# Nanobody substitutions at the PqqD interface

Target, the pyrroloquinoline quinone biosynthesis peptide chaperone PqqD from a Vulcanimicrobiota bacterium: MTAPSRPQLGKGVKLRHDRDGGVMLLVPEGALVLNPPAAMALGLVDGKRTLSEIVDAVVERFDVAPDRAADDIGTLLDRLAERGFILPAANEAS

Starting nanobody (VHH): DVQLVESGGGLVQAGGSLRLSCAASGFTFSDYFMYWGRQAPGKGREWVSGIYADGDSTAYASSVKGRFTISRDNAKNTLYLQMNNLKPEDTALYYCVKNAIPSPSFFRTTGEGDYWGQGTQVTVSS

A model of the two together, with the target as the first chain:
Amino acid sequence: MTAPSRPQLGKGVKLRHDRDGGVMLLVPEGALVLNPPAAMALGLVDGKRTLSEIVDAVVERFDVAPDRAADDIGTLLDRLAERGFILPAANEAS
Amino acid sequence: DVQLVESGGGLVQAGGSLRLSCAASGFTFSDYFMYWGRQAPGKGREWVSGIYADGDSTAYASSVKGRFTISRDNAKNTLYLQMNNLKPEDTALYYCVKNAIPSPSFFRTTGEGDYWGQGTQVTVSS
Repeated sequence: MTAPSRPQLGKGVKLRHDRDGGVMLLVPEGALVLNPPAAMALGLVDGKRTLSEIVDAVVERFDVAPDRAADDIGTLLDRLAERGFILPAANEAS
Repeated sequence: DVQLVESGGGLVQAGGSLRLSCAASGFTFSDYFMYWGRQAPGKGREWVSGIYADGDSTAYASSVKGRFTISRDNAKNTLYLQMNNLKPEDTALYYCVKNAIPSPSFFRTTGEGDYWGQGTQVTVSS
């Protein structure tokens, strides 16, 4: 588990919802298309929720096996953090 | 060429059942997480149910849990959705959907959207 414990969106990164129900993560170099579970998970990334809290909410919404959700969400956030799109909360080290 | 062809839709009375099928070709079906989406008139796309590549794990939107069952037959490259106890609010165009890249993972981003079939219409009358 290498993602920040209380992840937040990086600078210039935000979610955009379109009227057809699609969701994109807007980043400085363009847009990343999200499937609905990824969109929900990233919508909960606010620098205040722990990874565990994000996983619990997604599991309740999508009735997915918790261990699989935790692994998949962790992998998603790790890949985004590697690219600078997910950052630790400002006071996470305290 | 990636092709996803849905079938099995139709008109059914509330409380009834339908089984949707999706014939897949042009990719290694068994490498991909697959899911069903739907779009009712005037509404956005709704994720309905997904199944991991190995078929061992499934996921359902809370609105359909207990009524719908997703399954796959990797030998036949076919995705299924058994829909029981149908309600008028289930009326929608139902789409078979493939992730853009081979992934067992439910939670993905890509620079390119998922592939959606043409859809099969399900209409539930009261």

The site on the target comprised a strand (Ala31 to Leu34), loop residues such as Asn35 and Val64, and helices bearing both nonpolar side chains (Pro37, Phe62, Leu76) and charged ones (Arg68, Asp72, Arg83). Numbering is sequential along each chain, not an antibody scheme.

Every structure and outcome here reflects a computed view of the interface, not a laboratory measurement. All substitutions were in the nanobody, and each mutant was built from and compared with the incumbent, the best design up to that point.

## CDR3 around target Asn35 and Asp72

Ser105→Thr/Phe106→Met/Arg108→Gly changed CDR3 of the starting design, which had no reliable placement on PqqD and so no assignable contacts. Predicted binding was stronger, and this mutant became the incumbent. Thr105 rested against target Asp72, and Met106 against target Pro37, Phe62 and Val64. The backbones of Met106 and Gly108 hydrogen-bonded to target Asn35. Greater flexibility may have let the loop settle, but no single substitution could be credited.

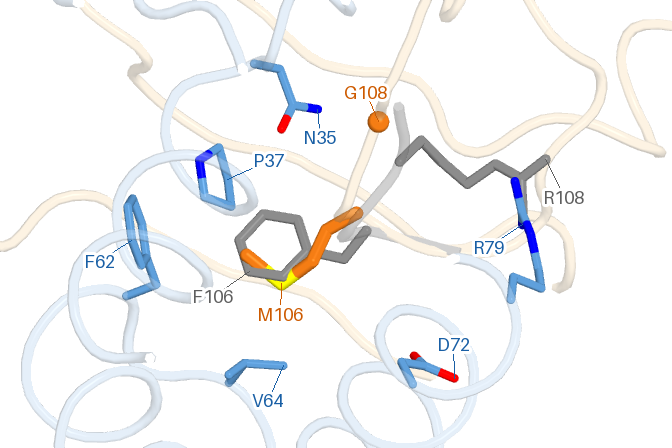
Phe106→Met/Arg108→Gly, with old side chains gray, new ones orange, and target residues including Asn35, Pro37 and Phe62 blue. Each close-up shows one of several predicted models, with close polar atoms joined by dashes; the text follows the consensus of the predictions, so the two can differ.

Asp114→Ser removed a CDR3 charge that only grazed target Asn35. Computed binding was essentially unchanged, and the incumbent stayed. The serine made no lasting contact, and the aspartate had probably contributed little.

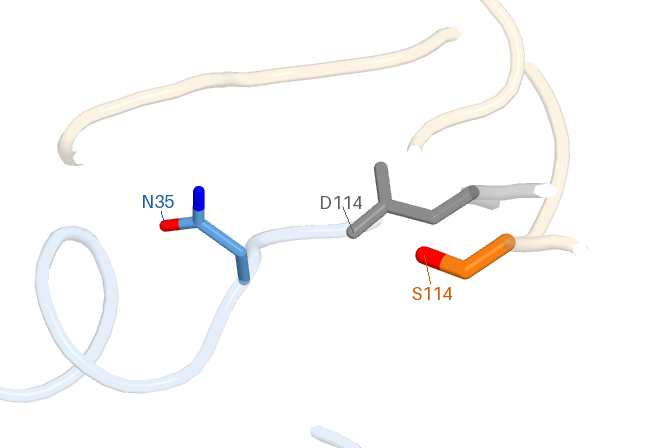
Asp114→Ser beside target Asn35.

Thr105→Arg/Gly108→Gln/Thr109→Tyr enlarged residues that had met target Asp72, Asn35 and Leu34, respectively. The modelled interaction remained about as strong, and the substitutions were not kept. Arg105 formed salt bridges with target Asp71 and Asp72, while Gln108 preserved the backbone bonds to Asn35. Tyr109 lay against target Leu32, Leu76 and Leu80 and hydrogen-bonded to Arg83. The cost of ordering and desolvating larger side chains may have cancelled these gains.

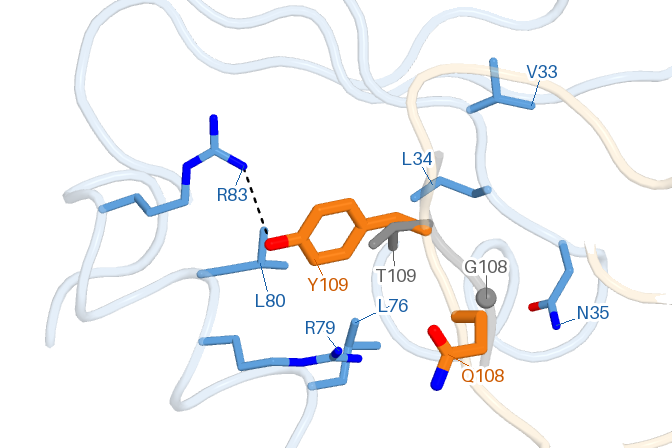
Gly108→Gln/Thr109→Tyr with target Leu34, Asn35, Leu76, Leu80 and Arg83.

## CDR2 and CDR3 along target Phe62 to Asp72

Tyr52→Ser took away a CDR2 ring that leaned on target Arg68 and Asp72 and hydrogen-bonded to the latter. Predicted binding was much weaker, and the mutant was dropped. The nanobody no longer had a dependable position on the target. Serine retained a hydroxyl but presumably lacked the reach to engage Asp72 and the surface to cover Arg68.

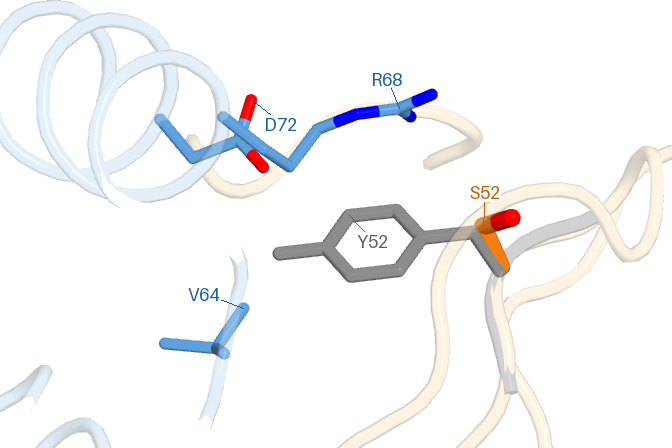
Tyr52→Ser laid onto the incumbent's pose, with target Val64, Arg68 and Asp72.

Met106→Phe/Thr110→Gly/Gly113→Asn altered CDR3, where Met106 covered target Pro37, Phe62 and Val64, Thr110 paired its backbone with target Val33, and Gly113 brushed that valine. The modelled interface deteriorated, so the incumbent stood. Phe106 kept the methionine's partners and Asn113 stayed peripheral, but Gly110 lost the backbone bond, and binder Ala59 lost touch with target Phe62. Glycine's poor fit to strand-like structure was a plausible cause, though it was not tested alone.

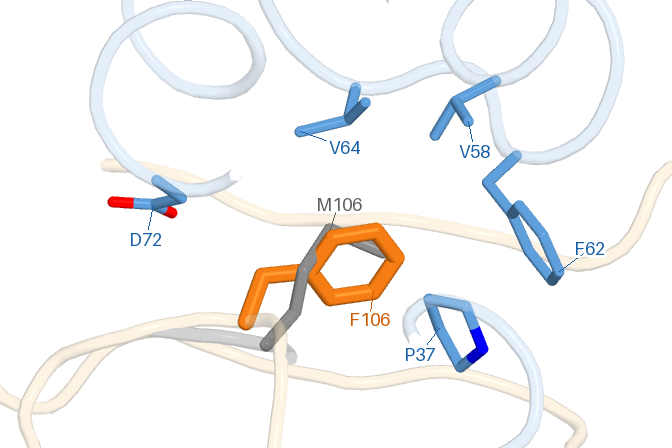
Met106→Phe with target Pro37, Val58, Phe62, Val64 and Asp72.

Tyr52→Ser/Gly111→Glu removed the ring from target Arg68 and Asp72 and replaced a CDR3 glycine that skimmed target Ala31 and Val33. Computed binding went down, and neither was kept. Ser52 found no stable partner, and binder Ala59, Tyr60 and Met106 lost contacts with target Phe62. Glu111, however, lay on target Leu32 and formed a salt bridge with Arg83. The decline was smaller than with Tyr52→Ser alone, suggesting that this second anchor partly compensated.

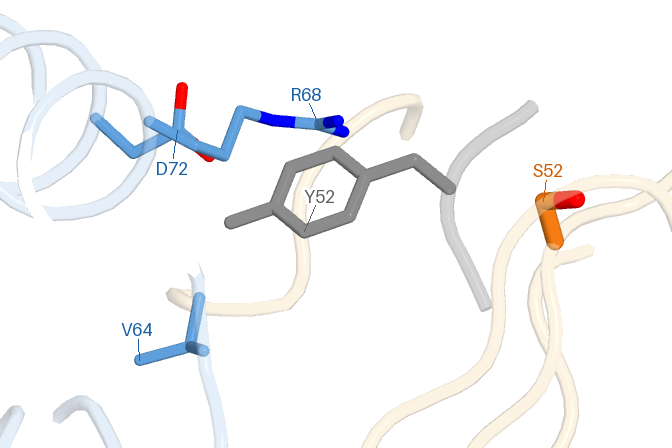
Tyr52→Ser with target Val64, Arg68 and Asp72.

Ser57→Lys replaced a CDR2 hydrogen-bond partner of target Arg68. It was predicted to impair binding and was set aside. The lysine touched target Ala65 instead, and the hydrogen bond was gone. A charged amine could not accept a bond from arginine as a hydroxyl could, and the like charges may also have repelled.

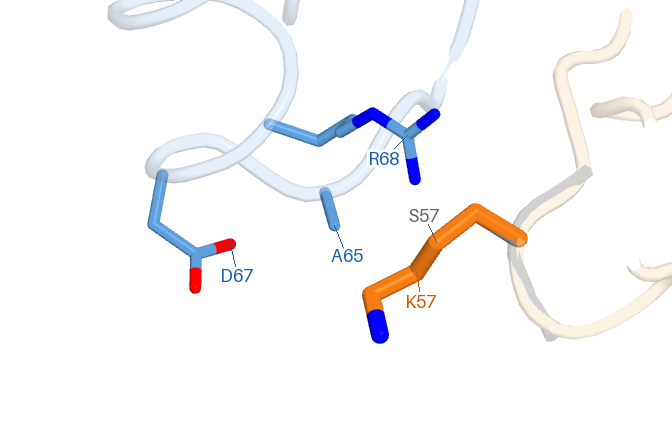
Ser57→Lys near target Ala65, Asp67 and Arg68.

Tyr52→Arg/Phe107→Met/Gly113→Arg spanned both loops. Tyr52 had engaged target Arg68 and Asp72, and Gly113 had just reached target Val33. Phe107 had nestled among target Pro37, Ala38, Ala41, Val58, Asp72, Ile73 and Leu76. The modelled interaction got weaker, leaving the incumbent in place. Arg52 formed a salt bridge with Asp72 but sat close to the positive Arg68, while Arg113 rested on Val33. Met107 no longer reached Ala41 or Val58. Charge repulsion and an underfilled pocket were both possible causes.

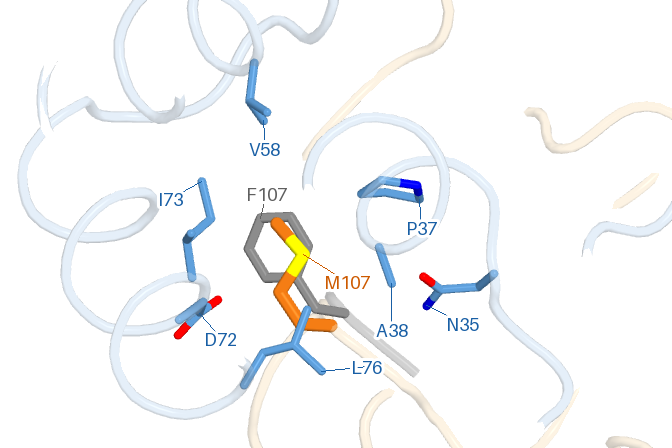
Phe107→Met among target Pro37, Ala38, Val58, Ile73 and Leu76.

## Positions facing target Val33 and Val64

Gly113→Asp put a charge where the binder made only glancing contact with target Val33. Predicted binding held level, and glycine was retained. The aspartate was just as marginal, consistent with a position on the rim of the interface.

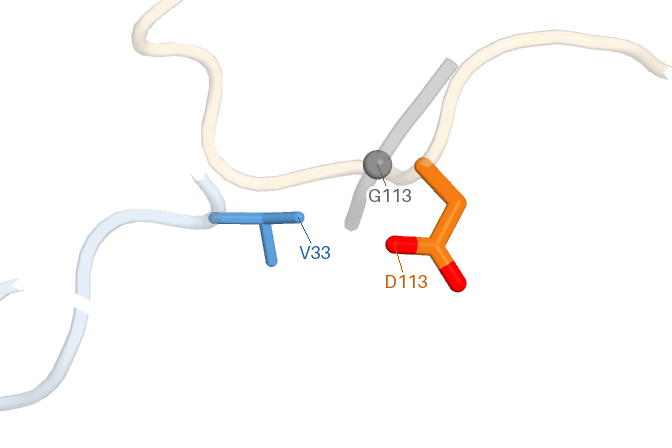
Gly113→Asp beside target Val33.

Met106→Val shortened the side chain lying across target Pro37, Phe62 and Val64, at a residue whose backbone bonded to target Asn35. Computed binding went down sharply, and methionine stayed. No trustworthy bound arrangement emerged. Methionine and phenylalanine had both spanned this patch, so valine was probably too short, or its branching next to the backbone disturbed the loop.

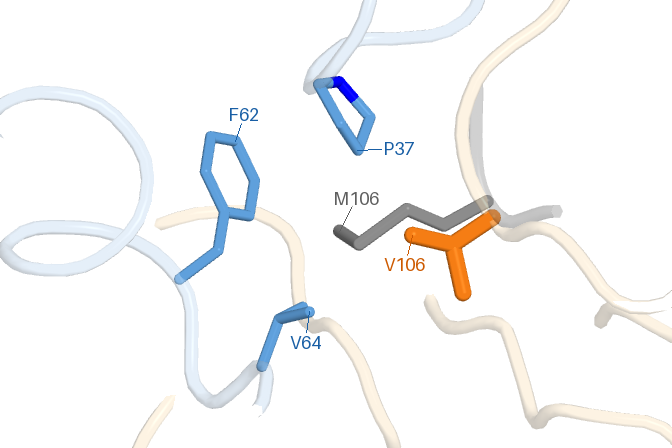
Met106→Val with target Pro37, Phe62 and Val64.

Tyr52→Arg, now alone, replaced the ring that met target Arg68 and Asp72. The modelled interface deteriorated badly, and the mutant was discarded. The nanobody could not be placed reliably, perhaps because Arg68 repelled the new charge. The earlier mutant containing Arg52 had suffered less, a difference its contacts did not clearly explain.

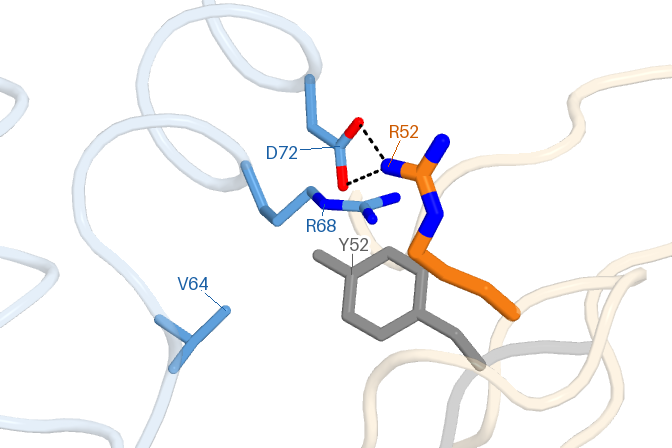
Tyr52→Arg with target Val64, Arg68 and Asp72.

Ala59→Tyr/Thr109→Trp/Thr110→Tyr introduced aromatics in CDR2 and CDR3. Ala59 had sat against target Phe62 and Val64, Thr109 against target Leu34, and Thr110 along the backbone of target Val33. The combination was predicted to impair binding severely and was not carried forward. It yielded no well-defined complex. Crowding at closely fitted positions seemed likely, but the responsible substitution could not be identified.

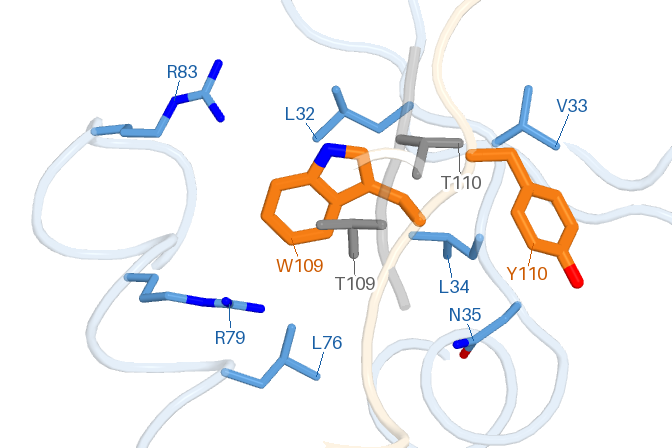
Thr109→Trp/Thr110→Tyr with target Leu32, Val33, Leu34, Leu76 and Arg83.

## CDR3 across the target strand and neighbouring helices

Gly111→Tyr added a ring where the binder had scarcely met target Ala31 and Val33. The modelled interaction got stronger, making this mutant the incumbent. Tyr111 lay over target Gly30, Ala31 and Leu32 and hydrogen-bonded to Glu29 and Arg83. Like the earlier glutamate, it apparently suited a spot offering nonpolar surface with polar partners just beyond.

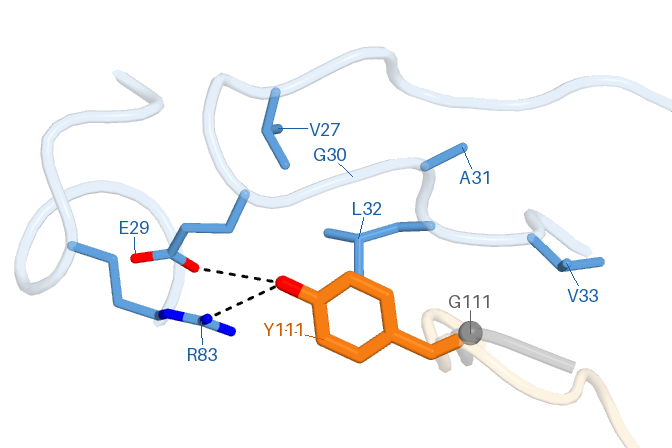
Gly111→Tyr with target Glu29, Gly30, Ala31, Leu32 and Arg83.

Asn99→Gln/Ile101→Arg changed the early part of CDR3, where Asn99 lightly touched target Asn35 and Ile101 had no consistent partner. Computed binding went up, and both substitutions entered the incumbent. Gln99 still only brushed Asn35, and Arg101 made no persistent contact, so the contacts did not explain the gain.

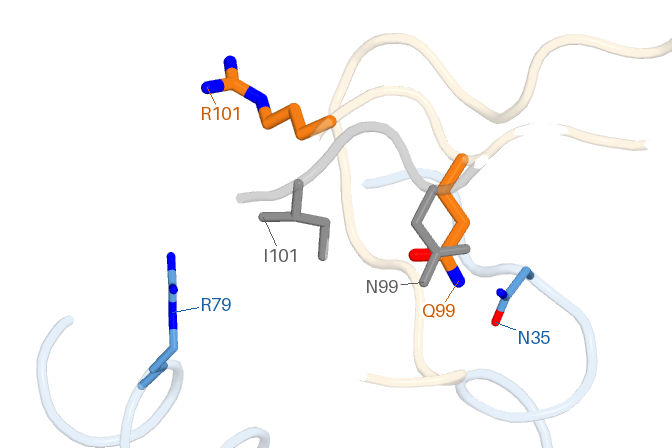
Asn99→Gln/Ile101→Arg with target Asn35 and Arg79.

Thr109→Val exchanged a hydroxyl for a methyl group on the residue resting against target Leu34. The modelled interface improved, and the mutant took over as incumbent. Val109 kept that contact and added target Leu32 and Leu76. A fully nonpolar side chain of nearly the same shape probably matched this leucine cluster better.

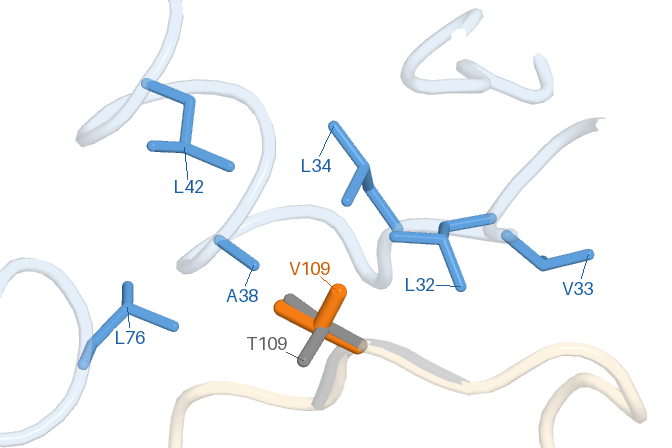
Thr109→Val with target Leu32, Leu34, Leu42 and Leu76.

Thr105→Ile/Phe107→Asn/Asp114→Phe replaced the threonine on target Asp72, the ring in the pocket between the target's helices, and the aspartate at the edge of target Asn35. Predicted binding was weaker, and the incumbent remained. Ile105 still met Asp72, and Phe114 gained contact with target Val33, Leu34 and Asn35. Asn107, however, kept only target Ala38 and Leu76, and binder Ser62 lost its backbone bond to target Arg61. A small polar residue in a largely hydrophobic pocket was the likeliest cause, although it was not isolated.

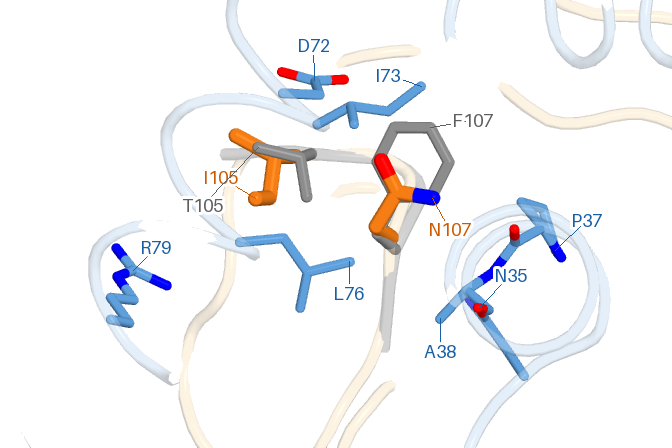
Thr105→Ile/Phe107→Asn with target Pro37, Ala38, Asp72, Ile73 and Leu76.

## The whole interface

The best design overall was the last incumbent: DVQLVESGGGLVQAGGSLRLSCAASGFTFSDYFMYWGRQAPGKGREWVSGIYADGDSTAYASSVKGRFTISRDNAKNTLYLQMNNLKPEDTALYYCVKQARPSPTMFGVTYEGDYWGQGTQVTVSS

It carried Asn99→Gln/Ile101→Arg/Ser105→Thr/Phe106→Met/Arg108→Gly/Thr109→Val/Gly111→Tyr, all in CDR3. Its predicted binding was far stronger than the starting design's, and its interface was modelled with confidence. The unchanged framework also took part. Binder Trp47 lay against target Pro36, Pro37 and Phe62, binder Tyr60 and Ser62 paired backbones with target Phe62 and Arg61, and binder Lys65 formed a salt bridge with target Asp63.

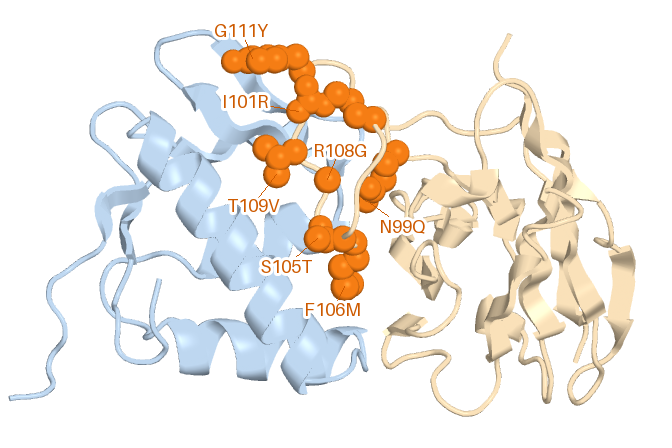
The final complex, with the target pale blue, the binder pale orange, and side chains differing from the start as orange spheres.

The predictions favored a hydrophobic core in the binder's CDR3: phenylalanine at 107 to fill the pocket between helices, methionine at 106 across target Pro37, Phe62 and Val64, and valine at 109 against the target's leucines. Backbone bonds from binder 106, 108 and 110 held this loop along target Asn35 and Val33, and tyrosine at 111 extended it to target Arg83. In CDR2, they favored tyrosine at 52 and serine at 57, uncharged hydrogen-bonding partners for target Asp72 and Arg68. Binder Gln99 and Arg101 were favored as a pair for no evident reason, while single substitutions at 113 and 114 mattered little.

The predictions argued against serine or arginine at binder 52, lysine at 57 and valine at 106. Less certainly, since the evidence came from combined substitutions, they also disfavored smaller residues at 107, glycine at 110, and bulky aromatics placed together at 59, 109 and 110.